# Reshaping an antibody interface on a DUF2336 protein

The surface covered by this antibody was a patch of short helices and connecting loops on a DUF2336 domain-containing protein from Hyphomicrobiales. It combined acidic side chains, hydrophobic residues and exposed backbone. All structures and binding effects here are model predictions, not experimental findings.

Target sequence: MAGRLPPDDAEMRAVYDGLIAAGVKPEPAPPPAPLVPASISDRQFAQVLALDDVVTKAEALAWAARGELPQTLKDALTEIPEAEGQRFGAEMMLSAATLYERSHPLVPMLGALLGYDAAALDDLWTRGAAL

Starting antibody Fv: VH: EVQLVESGGGLVQPGRSLRLSCAASGFPFGVGNMHWVRQVPGKGLEWVSGIRINGKSLGYVKSVKGRFTISRDNAKNSLYLQMNSLRAEDTALYYCVKLKLTDDFVPYLSSWGQGTLVTVSS VL: DIQMTQSPSTLSASVGDRVTITCRASQSIKDNLAWYQQKPGKAPKFLIYKASNLARGTPSRFSGSGDGTEFSLTISSLQPDDFATYYCLENNISSYTFGQGTKVEIK

Predicted structure:
């Protein structure tokens, strides 16, 4: 691995070490704990919510295939305060976004309505990224 | 308008069981966490348990873990608390509580029922 | 487990007084602290969130401050409507920890 940058902290070092242990080269220490993924696809998000029984599998398929929002998400949108178009923005994102960034401001809002705190959202993204 | 009506409280002997219910109306019940919060008469508030929309428990306060079970029936717009092996220290007014968002999207315990009193005494 | 400790437990004051209630968390909670007001026979009322933000409808005489482990609620000029019990609360979506409460009484 020519030209690698020095790691800035132990977590970044652990990710680097895990890639090496997966056979890239050379063979180093045991694989590190996974970092929280920055994003998951719309399909991964729908699928992981179905695995958590937040939506039905049929609803998740319709949502991923055609952008048809599950009833749970339609109901959650009605609980978002309608100021500055945030409810409409959340509806547009849930209906049409192909990528969900963990850092997006609407993610913690939806998390609160679906019952996911920050740690649970990190776990949701980690599990979704593996799908 | 949000309405939460608790029921199922009463006087019971130590070691017995009670099941509390909370009937909800005025909002889509299948959205948002629901919580039980209790208050010993003349004393402070204590969070007891919460539940996700999918029926998964958010945990329990240490003193009730293993004895109390939170559940919900979204088809009946109802929240439940099964209380087993009751002790004198479980005597309290039990509130059903709904979470809401502030205008800048911070969650808070917003709508409270009137409470149902549980008295555990020999 | 996070513990929230309020002081004082009881505070006697007169209308017009400046009162300050403190809340200490056993470990850092950043700014994830709320204040609630409760009058006898009534449900708690949401007052302040994120340590210093006034909830809609909270009178401007209320202010909150703090970060990390030490927080305060100040009423700049106590009014008759302000005699109540005040609770601090570590505010997490999944669970909540209340302080033991501070009762503000007429002197």
């Amino acid at each position: 691995m020519a030209g690698r940058l020095p790691p800035d902290d132990a977590e970044m070092r652990a990710v680097y070490d895990g890639l090496i242990a997966a056979g890239v080269k050379p063979e180093p220490a045991p694989p590190p704990a996974p970092l929280v993924p920055a994003s998951i696809s719309d399909r991964q998000f729908a699928q992981v919510l179905a695995l958590d029984d937040v939506v039905t599998k049929a609803e998740a398929l319709a949502w991923a295939a055609r952008g048809e929002l599950p009833q749970t998400l339609k109901d959650a949108l009605t609980e978002i305060p309608e100021a500055e178009g945030q409810r409409f923005g959340a509806e547009m994102m849930l209906s049409a976004a192909t990528l969900y960034e963990r850092s997006h401001p609407l993610v913690p809002m939806l998390g609160a309505l679906l019952g996911y705190d920050a740690a649970a959202l990190d776990d949701l993204w980690t599990r979704g990224a593996a799908l | 308008e949000v309405q939460l009506v608790e029921s199922g409280g009463g006087l019971v002997q130590p070691g017995r069981s009670l099941r509390l219910s909370c009937a909800a109306s005025g909002f889509p019940f299948g959205v948002g966490n629901m919580h039980w919060v209790r208050q010993v008469p003349g004393k402070g508030l204590e969070w007891v348990s919460g539940i996700r929309i999918n029926g998964k428990s958010l945990g329990y306060v240490k003193s009730v873990k293993g004895r109390f079970t939170i559940s919900r029936d979204n088809a009946k717009n109802s929240l439940y608390l099964q209380m087993n092996s009751l002790r004198a220290e479980d005597t309290a007014l039990y509130y059903c509580v709904k979470l809401k968002l502030t205008d800048d999207f911070v969650p808070y315990l917003s709508s409270w029922g009137q409470g149902t009193l549980v008295t555990v005494s020999s | 487990d996070i513990q929230m400790t309020q002081s004082p437990s009881t505070l006697s004051a007169s209308v017009g007084d400046r009162v300050t209630i403190t809340c200490r968390a056993s470990q850092s909670i950043k700014d994830n602290l709320a204040w609630y007001q409760q009058k006898p026979g009534k449900a708690p009322k949401f007052l302040i969130y994120k340590a210093s933000n006034l909830a809609r409808g909270t009178p401007s005489r209320f202010s909150g401050s703090g970060d990390g482990t030490e927080f305060s609620l100040t009423i700049s000029s106590l009014q008759p409507d302000d005699f109540a019990t005040y609770y601090c609360l570590e505010n997490n979506i999944s669970s909540y920890t209340f302080g033991q409460g501070t009762k503000v009484e007429i002197k």

Numbering runs sequentially along each chain. Antibody residues are marked heavy or light, and unmarked residues belong to the target. Each step made one or more swaps in the reference, the best design up to that point.

## Step 1: heavy Val31→Leu + heavy Arg52→Lys + light Ile93→Asn

Heavy Val31 rested on Asp75 and Ala76. Heavy Arg52 hydrogen-bonded to the Gly115 backbone and lay against Gly115 and Tyr116, while light Ile93 covered Ala112, Tyr116 and Asp117. Relative to the reference, the variant was predicted to bind worse.

Heavy Leu31 also reached Glu79 and Leu113, but heavy Lys52 only grazed Gly115, and light Asn93 traded its packing for a hydrogen bond to the Tyr116 backbone. Lysine lacks arginine's broad, flat tip, and the losses along this loop may have outweighed the gains.

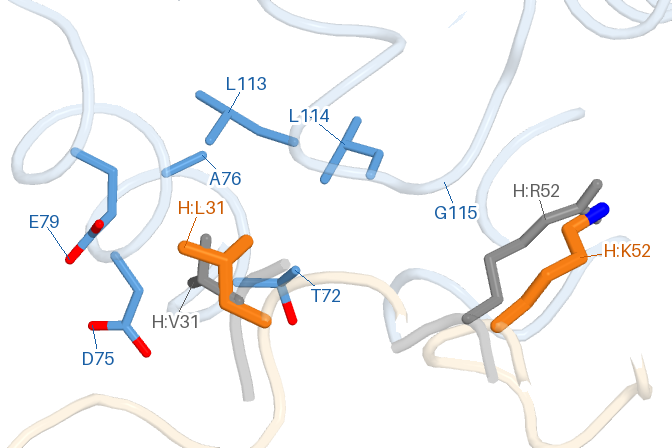
Heavy Val31→Leu + heavy Arg52→Lys near Asp75, Ala76 and Gly115, with old side chains gray, new ones orange and target residues blue. Each close-up shows one of several predicted models, with close polar atoms joined by dashes; a bond that most other predictions lack is treated as absent in the text.

## Step 2: heavy Thr102→Asp

Heavy Thr102 only brushed Pro81. Predicted affinity diminished with this swap.

The aspartate made no steady contact. Extra negative charge may have been unwelcome near an acidic surface, though the contacts did not establish a cause.

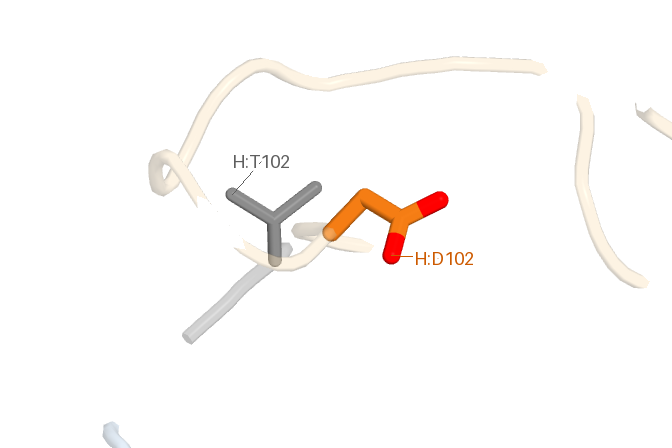
Heavy Thr102→Asp, with no target residue close enough to be drawn.

## Step 3: heavy Pro28→Ile + heavy Leu99→Pro + heavy Phe105→Gly

Heavy Pro28 sat on Asp75, heavy Leu99 skimmed Ala112, and heavy Phe105 packed against Ile80, Pro81, Gln86 and Met109. All told, the variant was predicted to bind far more strongly, and it became the reference.

Heavy Ile28 stayed on Asp75, heavy Pro99 had no steady contact, and heavy Gly105 only grazed Met109. Heavy Gly32 lost its backbone hydrogen bond with Leu113, but heavy Asn33 gained one to the Ala112 backbone. Heavy Leu58 met Gly115 and heavy Asp103 met Ala83. Removing the ring and adding a proline may have let CDR-H3 settle differently, although no swap was tested alone.

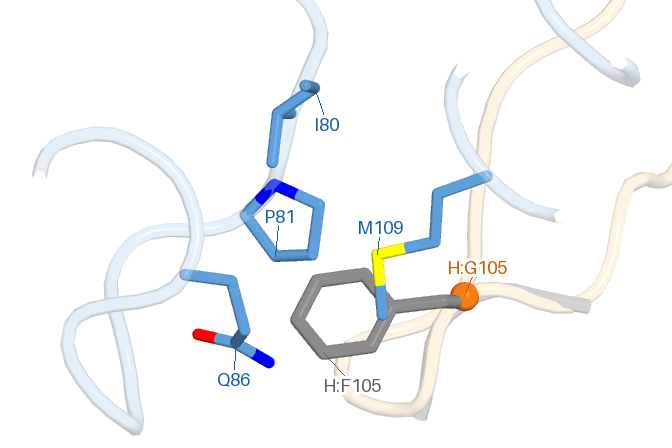
Heavy Phe105→Gly beside Ile80, Pro81, Gln86 and Met109.

## Step 4: heavy Ile28→Lys + heavy Gly30→Ser + heavy Gly105→Phe

Heavy Ile28 lay on Asp75, heavy Gly30 had no steady contact, and heavy Gly105 brushed Met109. The predicted change in binding was a decrease.

Heavy Lys28 formed a salt bridge with Asp75, heavy Ser30 stayed clear, and the restored ring regained its old partners. However, heavy Leu58, heavy Leu101 and heavy Asp103 lost their packing on Gly115, Pro81 and Ala83, respectively. The local gains may have come at the expense of the wider fit.

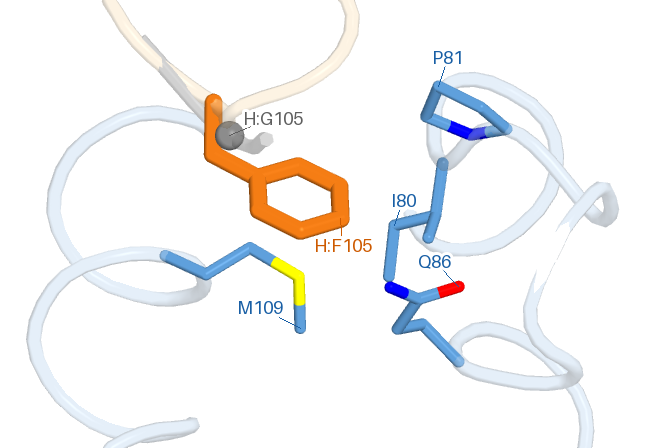
Heavy Gly105→Phe beside Ile80, Pro81, Gln86 and Met109.

## Step 5: heavy Val31→Arg + heavy Arg52→Tyr + heavy Asp103→Val

Heavy Val31 touched Asp75 and Ala76, and heavy Arg52 held Gly115 and Tyr116. Heavy Asp103 packed on Ala83 and made a backbone hydrogen bond to Gln86. Against the reference, the variant was expected to bind far worse.

It could not be placed reliably on the target, so its contacts were unknown. Crowding by heavy Arg31 or loss of the heavy Arg52 hydrogen bond could have contributed.

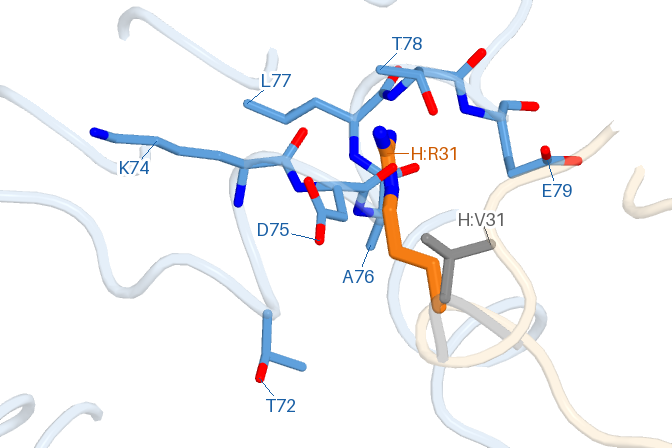
Heavy Val31→Arg laid onto the earlier design's pose, near Asp75, Ala76 and Glu79.

## Step 6: heavy Val31→Glu + heavy Arg52→Glu + heavy Ile53→Lys

These swaps replaced heavy Val31 on Asp75 and Ala76, heavy Arg52 on Gly115 and Tyr116, and heavy Ile53, which skimmed Val54, Thr72 and Leu114. Computed affinity fell sharply.

No dependable pose emerged. Heavy Glu31 would probably face repulsion from Asp75, and a charged glutamate cannot donate the hydrogen bond that heavy Arg52 supplied.

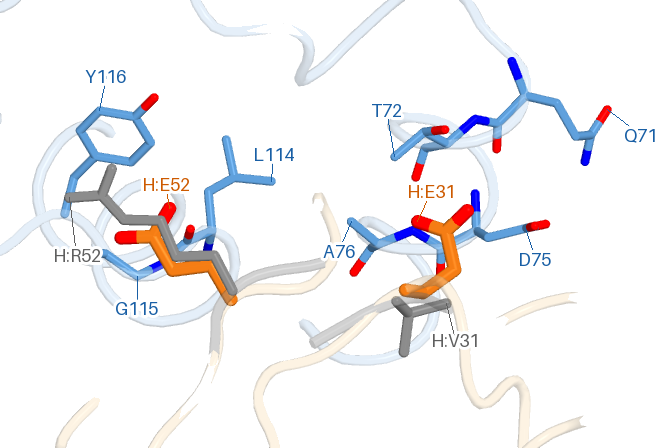
Heavy Val31→Glu + heavy Arg52→Glu laid onto the earlier design's pose, near Asp75, Gly115 and Tyr116.

## Step 7: heavy Ile53→Val + heavy Leu58→Lys + heavy Lys98→Thr

Heavy Ile53 lightly touched Val54, Thr72 and Leu114, heavy Leu58 rested on Gly115, and heavy Lys98 formed a salt bridge with Glu79. Overall, the variant was modelled to bind much more weakly.

The antibody shifted. Heavy Val53 packed on Thr72, heavy Lys56 paired with Asp53, and heavy Gly32 regained its bond with Leu113. Heavy Lys58 and heavy Thr98 made no steady contact, and the links to the Ala112 backbone and Ala83 disappeared. Losing the Glu79 salt bridge plausibly helped unseat the antibody.

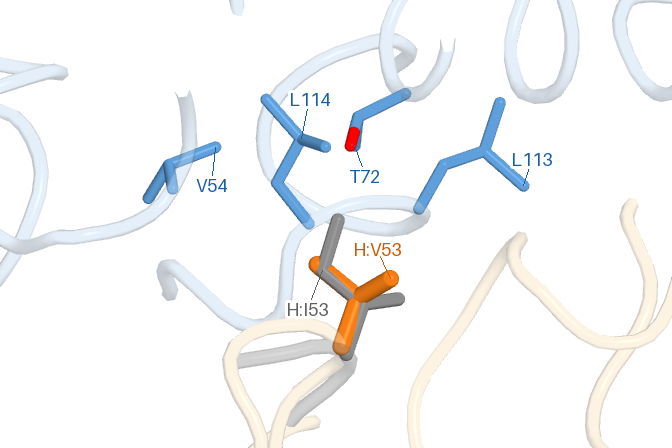
Heavy Ile53→Val near Val54, Thr72 and Leu114.

## Step 8: heavy Asn54→Phe + heavy Lys98→His + heavy Thr102→Ile

Heavy Asn54 hydrogen-bonded to the Asp52 backbone and touched Asp53. Heavy Lys98 paired with Glu79, and heavy Thr102 grazed Pro81. The prediction was a large decrease in binding.

Heavy Phe54 packed on Val54 instead, and heavy Ile102 still only grazed Pro81. Heavy His98, shorter than lysine and usually neutral, lost Glu79. Contacts made by heavy Asn33, heavy Arg52 and heavy Leu58 also dropped away, suggesting that the lost polar links had supported the wider interface.

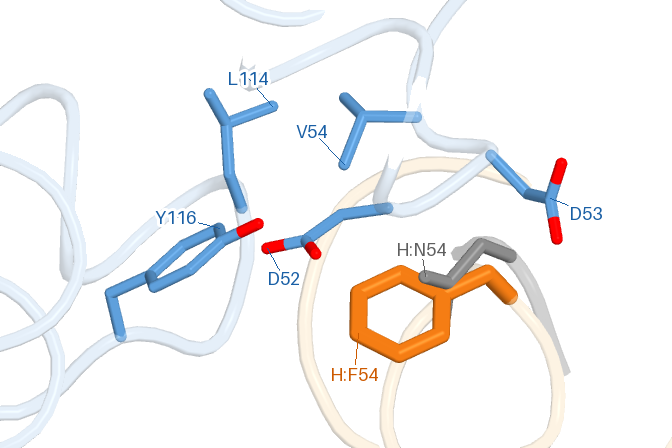
Heavy Asn54→Phe near Asp52, Asp53 and Val54.

## Step 9: heavy Gly32→Ser

Heavy Gly32 made only glancing contact with Leu113. Relative to the reference, the variant was predicted to bind better, and it was carried forward.

The serine had no steady target contact, although light Ile93 gained packing on Tyr116. Serine is less flexible than glycine and may have steadied CDR-H1.

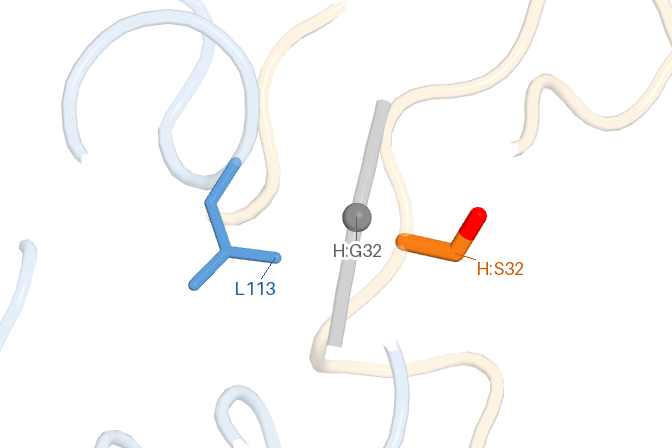
Heavy Gly32→Ser near Leu113.

## Step 10: heavy Gly30→Ser + light Lys30→Asp + light Tyr96→Met

None of the three old residues touched the target steadily. Predicted affinity improved, and the variant became the reference.

The replacements also stayed clear, but heavy Leu101 gained packing on Ile80. The benefit was presumably indirect, and the contacts did not reveal which swap was responsible.

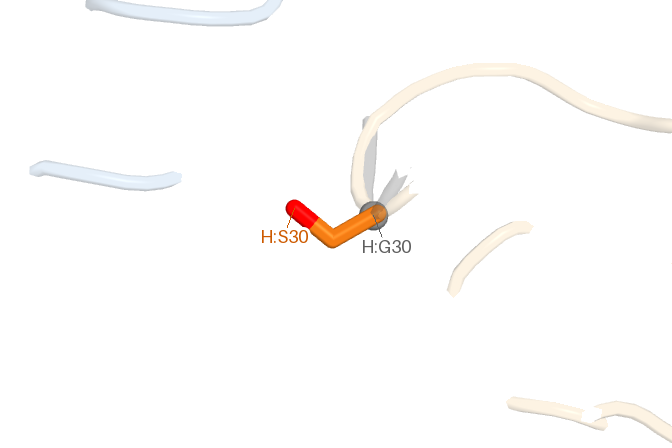
Heavy Gly30→Ser, with no target residue near enough to be shown.

## Step 11: heavy Leu58→Ala + heavy Leu101→Phe + light Ser94→Tyr

Heavy Leu58 covered Gly115, heavy Leu101 lay on Ile80 and Pro81, and light Ser94 hydrogen-bonded to Asp117. Taken together, the swaps were predicted to weaken binding greatly.

The pose moved. Heavy Ala58 lost contact, heavy Phe101 met Pro81, Met109 and Leu113, and light Tyr94 packed on Asp117 without the hydrogen bond. Heavy Ile53 gained Leu114, but heavy Val31, heavy Asn33 and heavy Arg52 each gave up a contact. The larger rings may have pushed the antibody out of register.

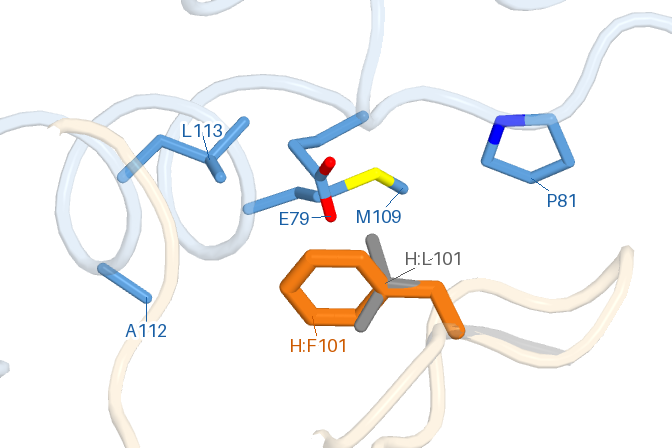
Heavy Leu101→Phe near Pro81, Met109 and Leu113, with the old binder laid onto the new pose.

## Step 12: heavy Ile28→Lys + heavy Thr102→Ser + heavy Gly105→Phe

Heavy Ile28 rested on Asp75, heavy Thr102 brushed Pro81, and heavy Gly105 skimmed Gln86, Met109 and Ala112. The computed effect on binding was a decrease.

Heavy Lys28 touched Asp75 without a salt bridge, and heavy Ser102 still brushed Pro81. Heavy Phe105 took up Ile80, Pro81, Gln86 and Met109, while heavy Leu101 lost Ile80 and Pro81. Ring and leucine seemed to compete, as in step 4, though both variants also carried heavy Lys28.

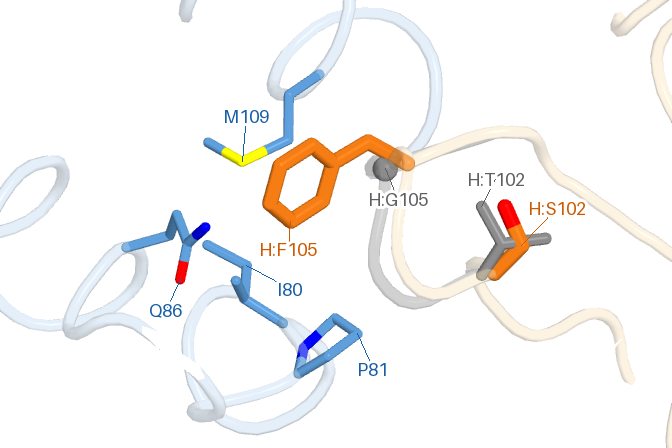
Heavy Gly105→Phe + heavy Thr102→Ser near Ile80, Pro81, Gln86 and Met109.

## Step 13: heavy Asn33→Tyr + heavy Ile53→Pro + heavy Asp103→Glu

Heavy Asn33 hydrogen-bonded to the backbones of Ala112 and Leu113. Heavy Ile53 skimmed Val54, Thr72 and Leu114, and heavy Asp103 skimmed Pro81, Ala83 and Gln86. Compared with the reference, the variant was expected to bind worse.

Heavy Tyr33 packed on Ala112, Leu113 and Gly115 but hydrogen-bonded only to Ala112. Heavy Pro53 met Leu114, and heavy Glu103 made a backbone hydrogen bond to Gln86. Asparagine's compact amide may have suited the exposed backbone better, or proline may have strained CDR-H2.

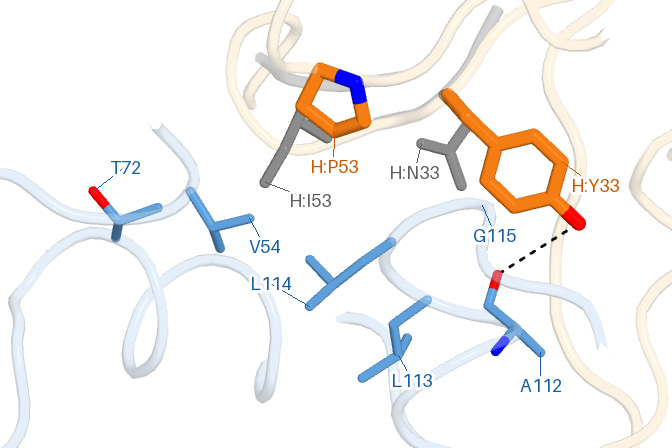
Heavy Asn33→Tyr + heavy Ile53→Pro near Ala112, Leu113, Leu114 and Gly115.

## Step 14: heavy Arg52→Pro + heavy Asn54→Lys + heavy Leu101→Ile

Heavy Arg52 and heavy Asn54 hydrogen-bonded to the backbones of Gly115 and Asp52, respectively, and heavy Leu101 covered Ile80 and Pro81. Modelled affinity dropped steeply.

Heavy Pro52 only grazed Leu114 and Gly115, heavy Lys54 lay on Val54, and heavy Ile101 packed on Met109 and Leu113 instead. Losing both of these CDR-H2 hydrogen bonds was probably costly.

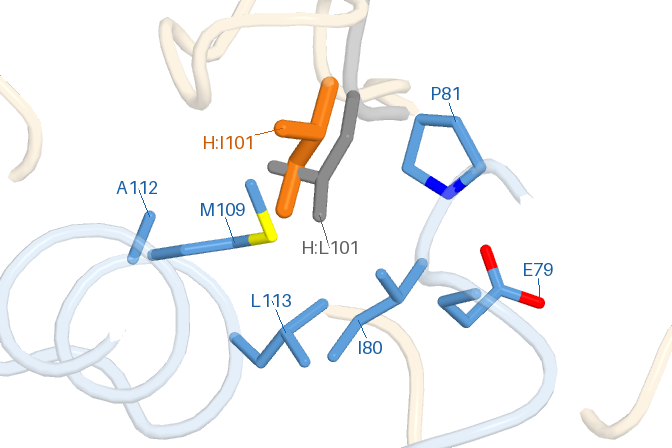
Heavy Leu101→Ile near Ile80, Pro81, Met109 and Leu113.

## Step 15: heavy Ile53→Gly + heavy Leu101→Gly + heavy Thr102→Ser

Heavy Ile53 brushed Val54, Thr72 and Leu114, heavy Leu101 sat on Ile80 and Pro81, and heavy Thr102 grazed Pro81. All told, the variant was predicted to bind far more weakly.

Its position on the target was uncertain. The glycines removed hydrophobic surface and probably loosened both loops.

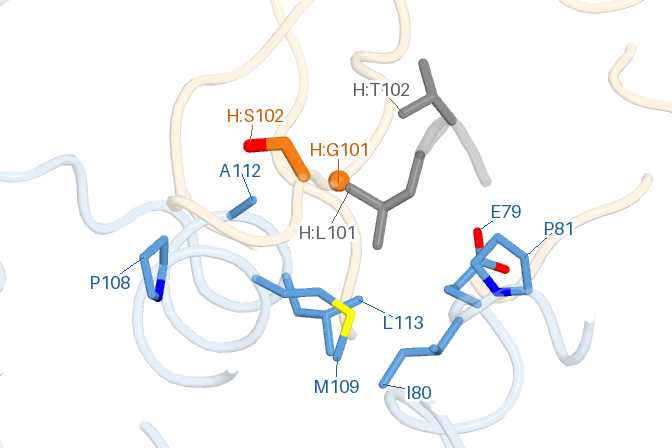
Heavy Leu101→Gly + heavy Thr102→Ser laid onto the earlier design's pose, near Ile80, Pro81 and Leu113.

## Step 16: heavy Val31→Asn + heavy Asn54→Glu + light Asn92→Arg

Heavy Val31 packed on Thr72, Asp75 and Ala76. Heavy Asn54 engaged Asp52 and Asp53, and light Asn92 brushed Asp117. The expected change in binding was a large decrease.

The variant had no reliable pose. Heavy Glu54 would have brought negative charge toward two aspartates while removing a hydrogen-bond donor, which may have contributed.

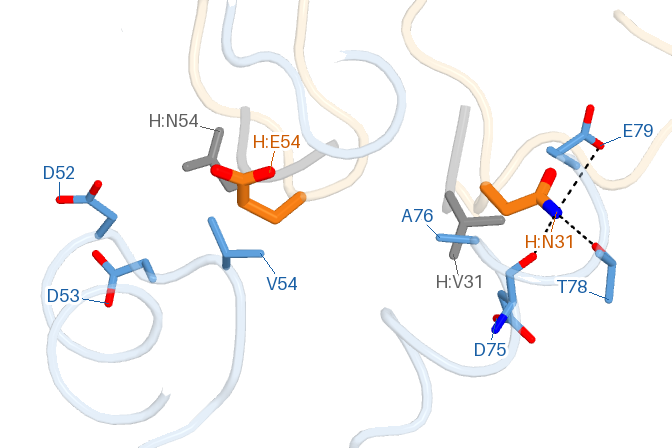
Heavy Val31→Asn + heavy Asn54→Glu near Asp52, Asp53, Asp75 and Ala76.

## The resulting design

The best design came from step 10 and carried the swaps of steps 3, 9 and 10. It had a confidently modelled interface and was predicted to bind far better than the starting antibody.

Final sequence: VH: EVQLVESGGGLVQPGRSLRLSCAASGFIFSVSNMHWVRQVPGKGLEWVSGIRINGKSLGYVKSVKGRFTISRDNAKNSLYLQMNSLRAEDTALYYCVKPKLTDDGVPYLSSWGQGTLVTVSS VL: DIQMTQSPSTLSASVGDRVTITCRASQSIDDNLAWYQQKPGKAPKFLIYKASNLARGTPSRFSGSGDGTEFSLTISSLQPDDFATYYCLENNISSMTFGQGTKVEIK

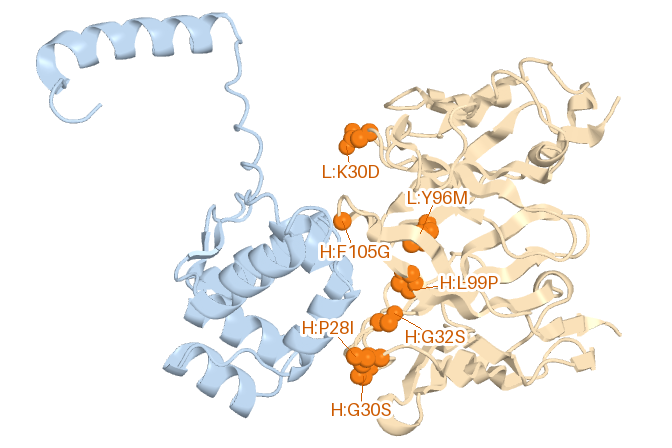
The whole final complex, with the target pale blue, the binder pale orange and side chains that differ from the start as orange spheres.

## What the predictions favor on this target

The predictions favored hydrogen-bond donors facing exposed backbone: heavy Asn33 at Ala112 and Leu113, heavy Arg52 at Gly115, and heavy Asn54 at Asp52. Among the acidic side chains, Glu79 was matched by the long, positive heavy Lys98, and Asp117 by the small hydroxyl of light Ser94.

Packing came from nonaromatic, hydrophobic side chains. Heavy Ile28 and heavy Val31 lay on the helix around Asp75, and heavy Leu101 covered Ile80 and Pro81. Heavy Leu58, heavy Pro107 and light Ile93 lined the stretch from Ala112 to Asp117. The favored design also had glycine at heavy 105 and serine at heavy 32, neither of which packed firmly on the target.

The predictions argued against replacing those donors, shortening heavy Lys98, adding negative charge at heavy 31, 52, 54 or 102, and placing rings at heavy 33, 101 or 105. Most swaps came in groups, so these preferences are largely inferences, and only heavy Gly32→Ser and heavy Thr102→Asp were tested alone.